Side-chain swaps in an antibody Fv against a bacterial Rieske protein

The target is a bacterial Rieske domain-containing protein: MSEVEYHPVAKVGDLGEEDVMAVFVGEEEIALYNIEGQYFATHGICTHEDIGLADGFVEGDLIECPLHSACFEIKTGKAVTPPAEIDLKTYPVKVEGDTIYVGVEQSI

The starting Fv, numbered sequentially along each chain: VH: QVQLVQSGAEVKKPGSSVKVSCKASGYIITRLYINWVRQAPGQGLEWIGQINPSSGGTNYNAKFQGRVTITVDKSTTTAYMELSSLRSEDTAVYFCAGNYQNKFINYLQYWGQGTTVTVSS VL: DIQMTQSPSSLSASVGDRVTITCKASQDIDKFLAWYQQKPGKAPKFLIYYTAFRGWGVPDRFSGSGSGTDFTLTISSLQPEDFATYFCQQYYNSPATFGQGTKLEIK

Predicted complex (target, then binder):
Amino acid sequence: MSEVEYHPVAKVGDLGEEDVMAVFVGEEEIALYNIEGQYFATHGICTHEDIGLADGFVEGDLIECPLHSACFEIKTGKAVTPPAEIDLKTYPVKVEGDTIYVGVEQSI
Amino acid sequence: QVQLVQSGAEVKKPGSSVKVSCKASGYIITRLYINWVRQAPGQGLEWIGQINPSSGGTNYNAKFQGRVTITVDKSTTTAYMELSSLRSEDTAVYFCAGNYQNKFINYLQYWGQGTTVTVSS
Amino acid sequence: DIQMTQSPSSLSASVGDRVTITCKASQDIDKFLAWYQQKPGKAPKFLIYYTAFRGWGVPDRFSGSGSGTDFTLTISSLQPEDFATYFCQQYYNSPATFGQGTKLEIK
Repeated sequence: MSEVEYHPVAKVGDLGEEDVMAVFVGEEEIALYNIEGQYFATHGICTHEDIGLADGFVEGDLIECPLHSACFEIKTGKAVTPPAEIDLKTYPVKVEGDTIYVGVEQSI
Repeated sequence: QVQLVQSGAEVKKPGSSVKVSCKASGYIITRLYINWVRQAPGQGLEWIGQINPSSGGTNYNAKFQGRVTITVDKSTTTAYMELSSLRSEDTAVYFCAGNYQNKFINYLQYWGQGTTVTVSS
Repeated sequence: DIQMTQSPSSLSASVGDRVTITCKASQDIDKFLAWYQQKPGKAPKFLIYYTAFRGWGVPDRFSGSGSGTDFTLTISSLQPEDFATYFCQQYYNSPATFGQGTKLEIK
């Protein structure tokens, strides 16, 4: 049975608006974004290159990979511009108190 | 999956030095700090220090400052811990252990199998 | 440095028992507390982080609670494979520090 389990990854103050940071749940590297006070999460590694998206650039609703300017929609993970062709996995995010949680599937 | 594999057991004389290796393999090795922790026979765990493999920056427990050097060879993804001026109380199992750099997961998630260092005259 | 004090230093219990191990920090560490299991001759195995969050593949009979200075690890129904020594560790401040360990022996 698979079930989404939420894990703490950051404090609200750790990530400013229009910015990205790397967080981890188990071995999952995840990019956490703050877009106008709302938090979103995608897989943390660019699907075109083996490069951390947390080193990239947030512009509006897009994350740009730092190496070859591949862009993805933050809210959906959708690859938008070449050389990106494969979408990013997304993760649900919730905030409780001052702590940001990311949901990941738990295998039994 | 991250794996940490350490060099074999060492028998040393007082006053000498020991250098233990820890080879890391897995997904993104440069995002993993490498720590060294020791356990004397029948005793608890004692943190020695850590290295950021990307920057080469180190942080040592003050107890070991001046006797320990932690290094990394990025090309082989291998960390090393060298402990000098060995004494009998340095006899222990030495573990390498890895953590990701984030305050919520800055615990020791991955552990090497341990390296027994025996210091005897 | 932050001192971590565990109690008891050892205990014996039967399969199926509920056991509780406590860990006290010398200062407030928020919830930045991890638990490890160590079997003889083996490296420690990570169990729980941030007081209460189980690592991947850790059975749900292991649970943690607490905040600030007082923390507990609970094993709800002891299994034969749970015979081990358990350590708490704070990761609030450097240097990382561990409790002295609790040896759990199964009758």

All structures and binding effects described here are computed, and none has been measured.

The first mutant carries the light-chain (L:) swaps L:F53I and L:R54K in CDR-L2. L:Phe53 rests against the target's His7, Pro8 and Tyr101 (target residues take no prefix), while L:Arg54 grazes Glu5 and His7. With these swaps, the binder is predicted to bind worse than the start. L:Ile53 keeps only Pro8 and L:Lys54 has no stable contact, suggesting that isoleucine covers this strand less well than a flat ring.

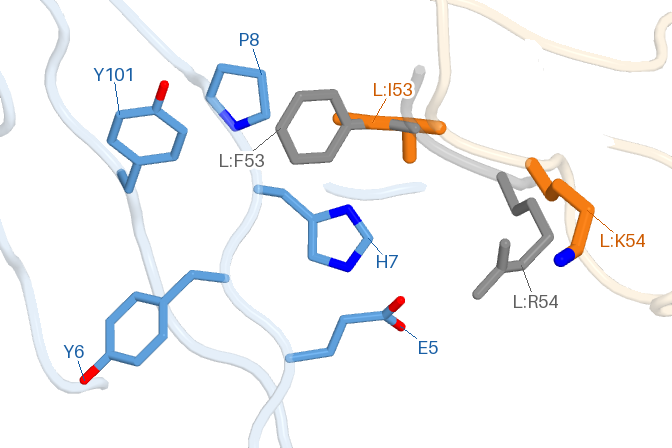
L:F53I and L:R54K near His7, Pro8 and Tyr101, with old side chains gray, new ones orange and target residues blue. The close-ups each come from a single predicted structure, whose polar contacts are dashed; the discussion ignores those that don't recur across predictions.

The next mutant combines heavy-chain (H:) swaps H:Y100P and H:K103E with L:Y49F and L:A96P. In CDR-H3, H:Tyr100 contacts Phe24 and H:Lys103 pairs with Asp14; framework L:Tyr49 touches Pro8 and hydrogen-bonds to His7, and L:Ala96 lacks stable contact. The predicted effect is much stronger binding, and this becomes the running best. The Fv shifts: H:Pro100 retains Phe24, L:Phe49 lies against His7, Val25 and Gly26, and H:Tyr107 bonds to the Gly26 backbone. The new fit perhaps outweighs placing H:Glu103 near the like-charged Asp14, though no swap is isolated.

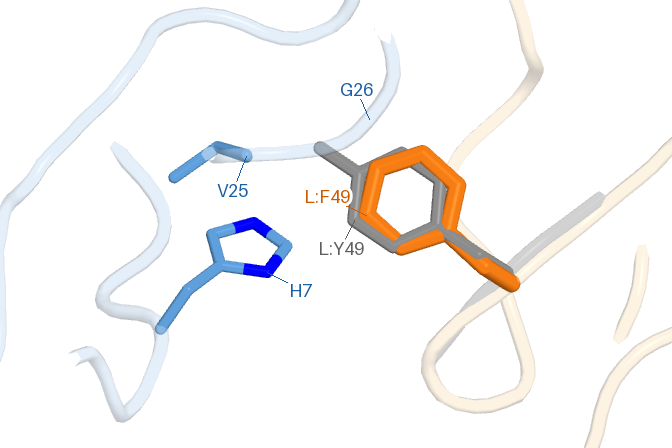
L:Y49F beside His7, Val25 and Gly26.

H:E103T and L:Y50H replace that glutamate and a tyrosine covering His7 and Pro8. Predicted affinity falls sharply. H:Thr103 meets Ala10 and L:His50 bonds to Thr99, but the pose moves and the Phe24 contact of H:Ile105 and the Gly26 contacts of H:Tyr107 disappear. Those losses probably exceed any relief from charge repulsion.

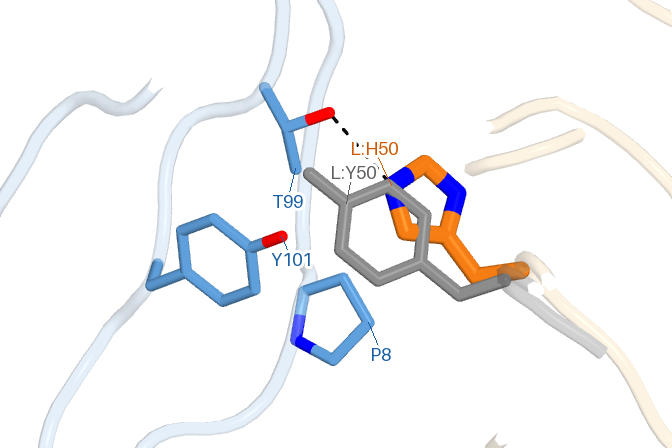
L:Y50H with Pro8, Thr99 and Tyr101.

H:P100L, H:F104V, L:F53Y and L:W56H alter residues touching, respectively, Phe24, the Pro8–Lys11 stretch, His7 and Val104–Gln106, and Glu27. These substitutions greatly reduce modelled affinity. No reliable pose emerges; shrinking the aromatic side chains at H:104 and L:56 may remove too much contact surface.

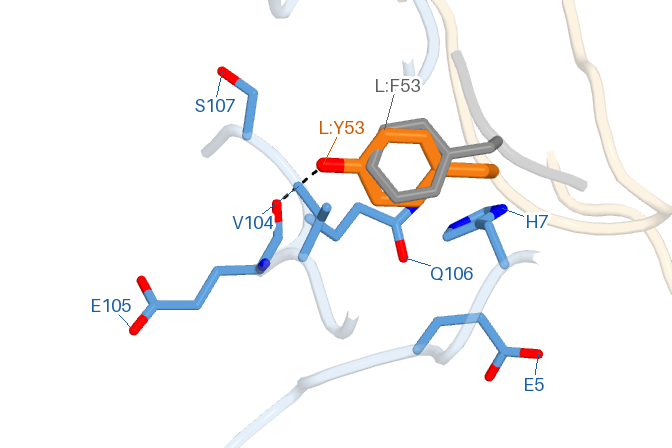
L:F53Y near His7, Val104, Glu105 and Gln106.

L:F53Y is then paired with L:G55I, at a glycine that skims Glu27. The pair seems to diminish predicted affinity greatly. L:Tyr53 bonds to the Glu105 backbone and L:Ile55 reaches Glu27, but L:Trp56 loses its packing there, as does H:Tyr107 at Gly26. Added bulk may displace these neighbours.

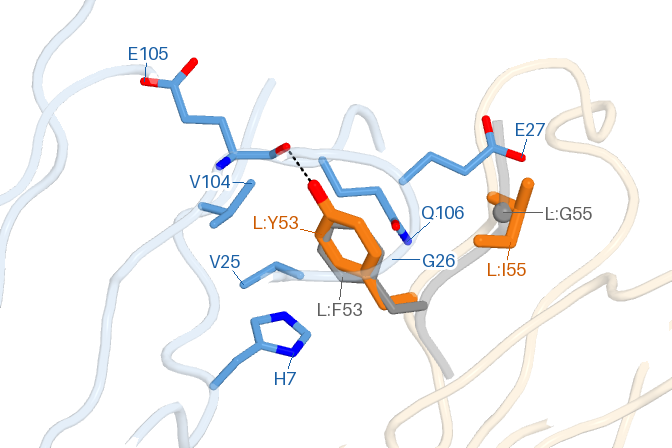
L:F53Y and L:G55I with His7, Glu27 and Glu105.

L:F32L replaces a CDR-L1 ring resting on Pro8, while L:F49Y restores the hydroxyl on the ring beside His7, Val25 and Gly26. If both are made, the binder is expected to bind much worse. It cannot be placed confidently, so lost cover over Pro8 and an ill-fitting hydroxyl are only possible causes.

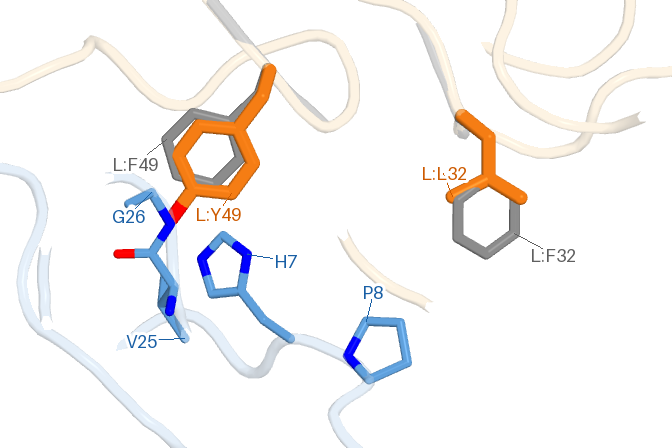
L:F49Y and L:F32L near His7, Pro8, Val25 and Gly26.

H:Y107W and L:G55N change the tyrosine bonded to the Gly26 backbone and the glycine near Glu27. The expected effect is weaker binding. H:Trp107 only brushes His7 and Gly26, L:Asn55 finds no steady partner, and H:Pro100 leaves Phe24. Tryptophan apparently cannot reproduce the tyrosine's hydrogen bond.

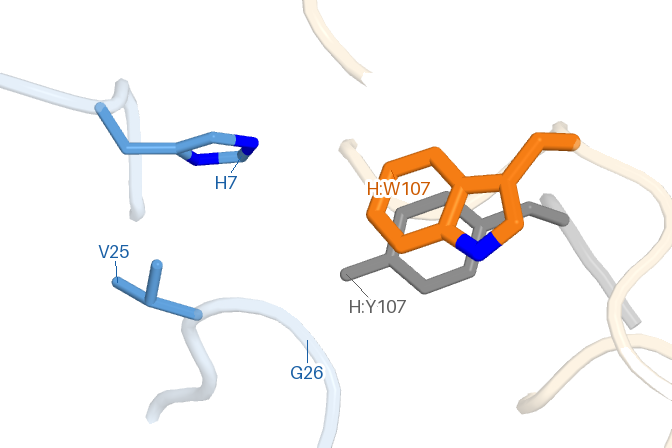
H:Y107W beside His7, Val25 and Gly26.

Another mutant joins H:Q101V, H:E103P, H:Q109A and L:P96F. H:Glu103 lies near Asp14 and H:Gln109 bonds to the Gly26 backbone; the other two lack stable contacts. Its computed affinity decreases steeply. H:Pro103 and H:Ala109 make only glancing contact, and H:Val101 and L:Phe96 still make no steady one. The contacts hardly explain so large a fall; a changed CDR-H3 shape might.

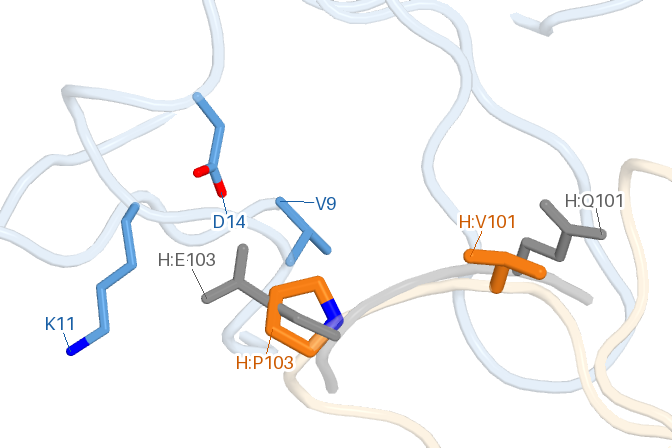
H:E103P and H:Q101V near Val9, Lys11 and Asp14.

H:F104Y, L:F49I, L:F53D and L:R54Y change the ring along Pro8–Lys11, two rings flanking His7, and an arginine against Gln106. The substitutions strongly reduce predicted affinity. The docking is uncertain, but removing both rings from His7 and adding a carboxylate opposite an acidic target are plausible costs.

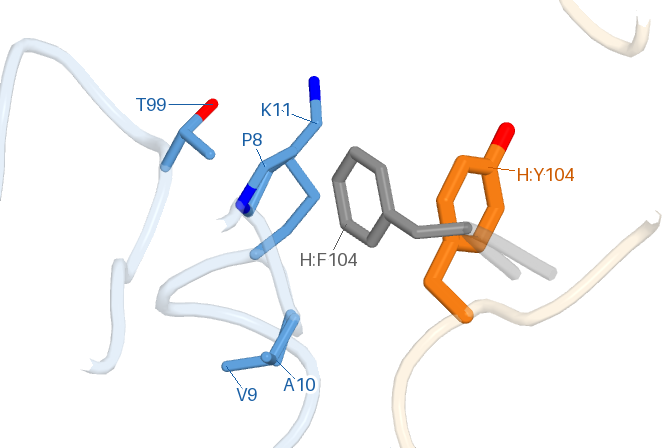
H:F104Y with Pro8, Val9, Ala10 and Lys11.

H:N102D and H:I105Q replace an asparagine loosely touching Val9 and Ala22–Phe24 and an isoleucine against Phe24. They seem to enhance modelled affinity, giving a new running best. H:Asp102 merely grazes Phe24, whereas H:Gln105 contacts His7 and Val25 and bonds to the backbone of Phe24 and Gly26. An amide can satisfy an exposed strand edge as isoleucine cannot, which may explain the pair's gain.

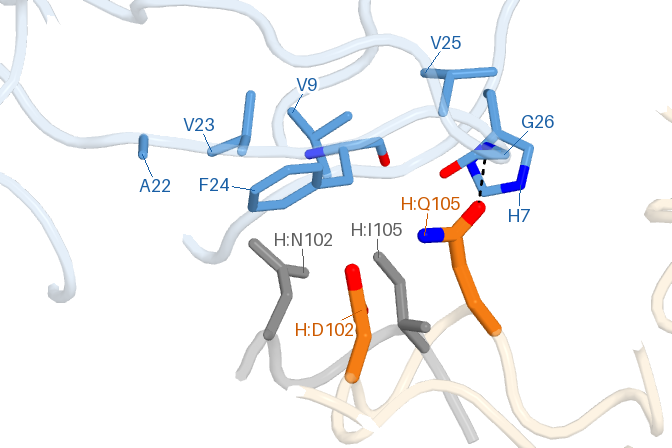
H:I105Q and H:N102D near His7, Phe24, Val25 and Gly26.

H:Y107G and L:Y50R remove one tyrosine now just touching Gly26 and another covering His7 and Pro8. With both made, the binder is predicted to bind far worse. No dependable pose results. Arginine probably covers proline poorly, and glycine may loosen CDR-H3.

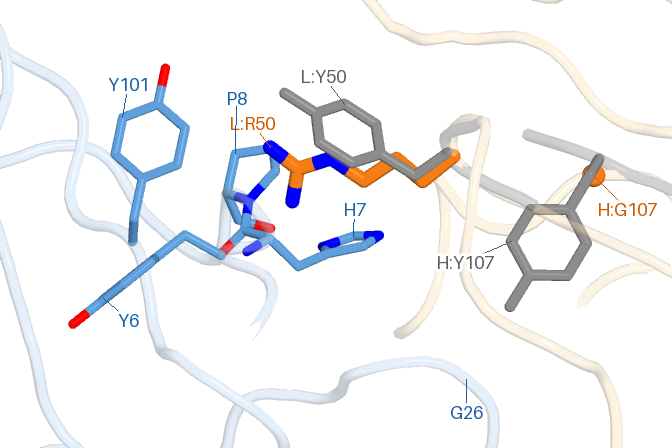
L:Y50R and H:Y107G with His7, Pro8 and Gly26.

H:Y110W and L:F49W enlarge a tyrosine hydrogen-bonded to Glu27 and the ring against His7, Val25 and Gly26. The predicted effect is much weaker binding. The model finds no convincing arrangement, perhaps because an indole overfills the space at L:49 or cannot keep the Glu27 bond at H:110.

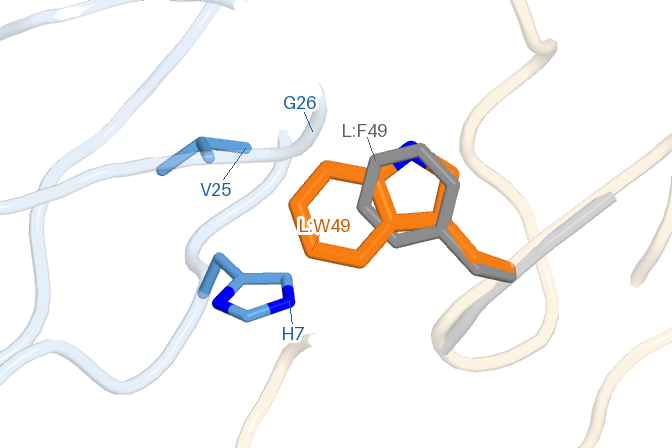
L:F49W beside His7, Val25 and Gly26.

L:Y50D and L:R54H change the tyrosine over His7 and Pro8 and an arginine that now bonds to Gln106 and Ser107. Expected affinity drops heavily. The pose is again unresolved; aspartate offers little nonpolar surface, and histidine may be too short to reach Ser107.

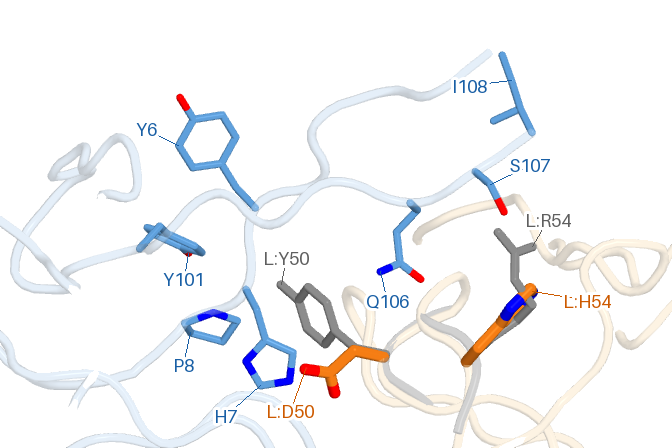
L:Y50D and L:R54H near His7, Pro8, Gln106 and Ser107.

H:Q109A and L:A52G trim a glutamine now bonded to Glu27 and an alanine skimming Glu5 and Gln106. The substitutions enhance predicted affinity, and the mutant becomes the running best. H:Ala109 scarcely reaches Glu27, but the L:Gly52 backbone bonds to Gln106. In the shifted pose H:Pro100 regains Phe24 and H:Tyr107 its Gly26 bond, while H:Gln105 gives up His7, Val25 and its own Gly26 bond. Smaller residues may let the loops settle closer, although H:Q109A also appeared in a much poorer combination.

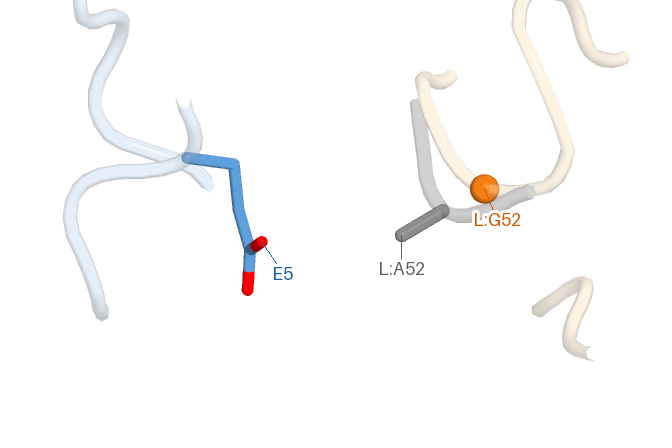
L:A52G beside Glu5.

H:Y33S, H:N99S, H:E103T and L:F49Y replace two residues without stable contacts, a glutamate grazing Lys11, and the ring against His7, Val25 and Gly26. The set seems to diminish computed affinity severely. The new heavy-chain residues touch nothing steadily; L:Tyr49 bonds to His7 but loses Val25, and CDR-L2 loses bonds to Gln106 and the Ser107 backbone. The hydroxyl may unseat that loop, though the other swaps could contribute.

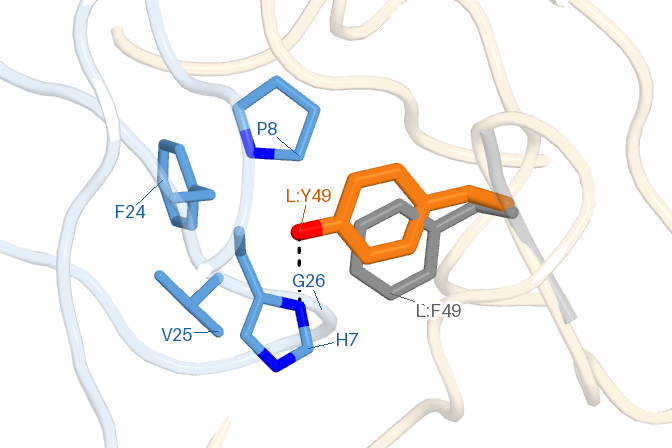
L:F49Y with His7, Val25 and Gly26.

The best design overall carries H:Y100P, H:N102D, H:K103E, H:I105Q, H:Q109A, L:Y49F, L:A52G and L:A96P. Its interface is modelled with confidence, and it is predicted to bind far better than the start: VH: QVQLVQSGAEVKKPGSSVKVSCKASGYIITRLYINWVRQAPGQGLEWIGQINPSSGGTNYNAKFQGRVTITVDKSTTTAYMELSSLRSEDTAVYFCAGNPQDEFQNYLAYWGQGTTVTVSS VL: DIQMTQSPSSLSASVGDRVTITCKASQDIDKFLAWYQQKPGKAPKFLIFYTGFRGWGVPDRFSGSGSGTDFTLTISSLQPEDFATYFCQQYYNSPPTFGQGTKLEIK

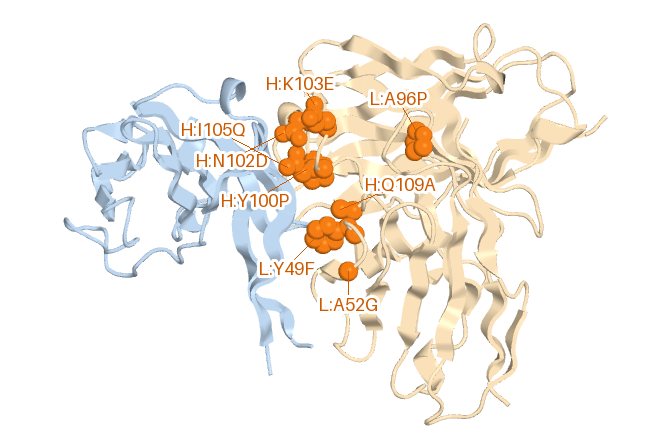
The final complex, with target pale blue, binder pale orange and side chains that differ from the start as orange spheres.

The predictions favor aromatic cover along the target's Glu5–Lys11 strand: phenylalanine at H:104, L:32, L:49 and L:53, and tyrosine at L:50. Around Phe24–Glu28 they favor H:Pro100 against Phe24, backbone hydrogen bonds from H:Gln105 and H:Tyr107, and the rings of H:Tyr110, L:Phe46 and L:Trp56. At Gln106 and Ser107, the flexible L:Gly52 and long, polar L:Arg54 supply hydrogen bonds. Because swaps always came in groups, each preference remains an inference. The changes to avoid appear to be shrinking or charging the rings around His7 and Pro8, adding a hydroxyl at L:49 or L:53, giving L:55 a side chain, and enlarging L:49, H:107 or H:110 to tryptophan.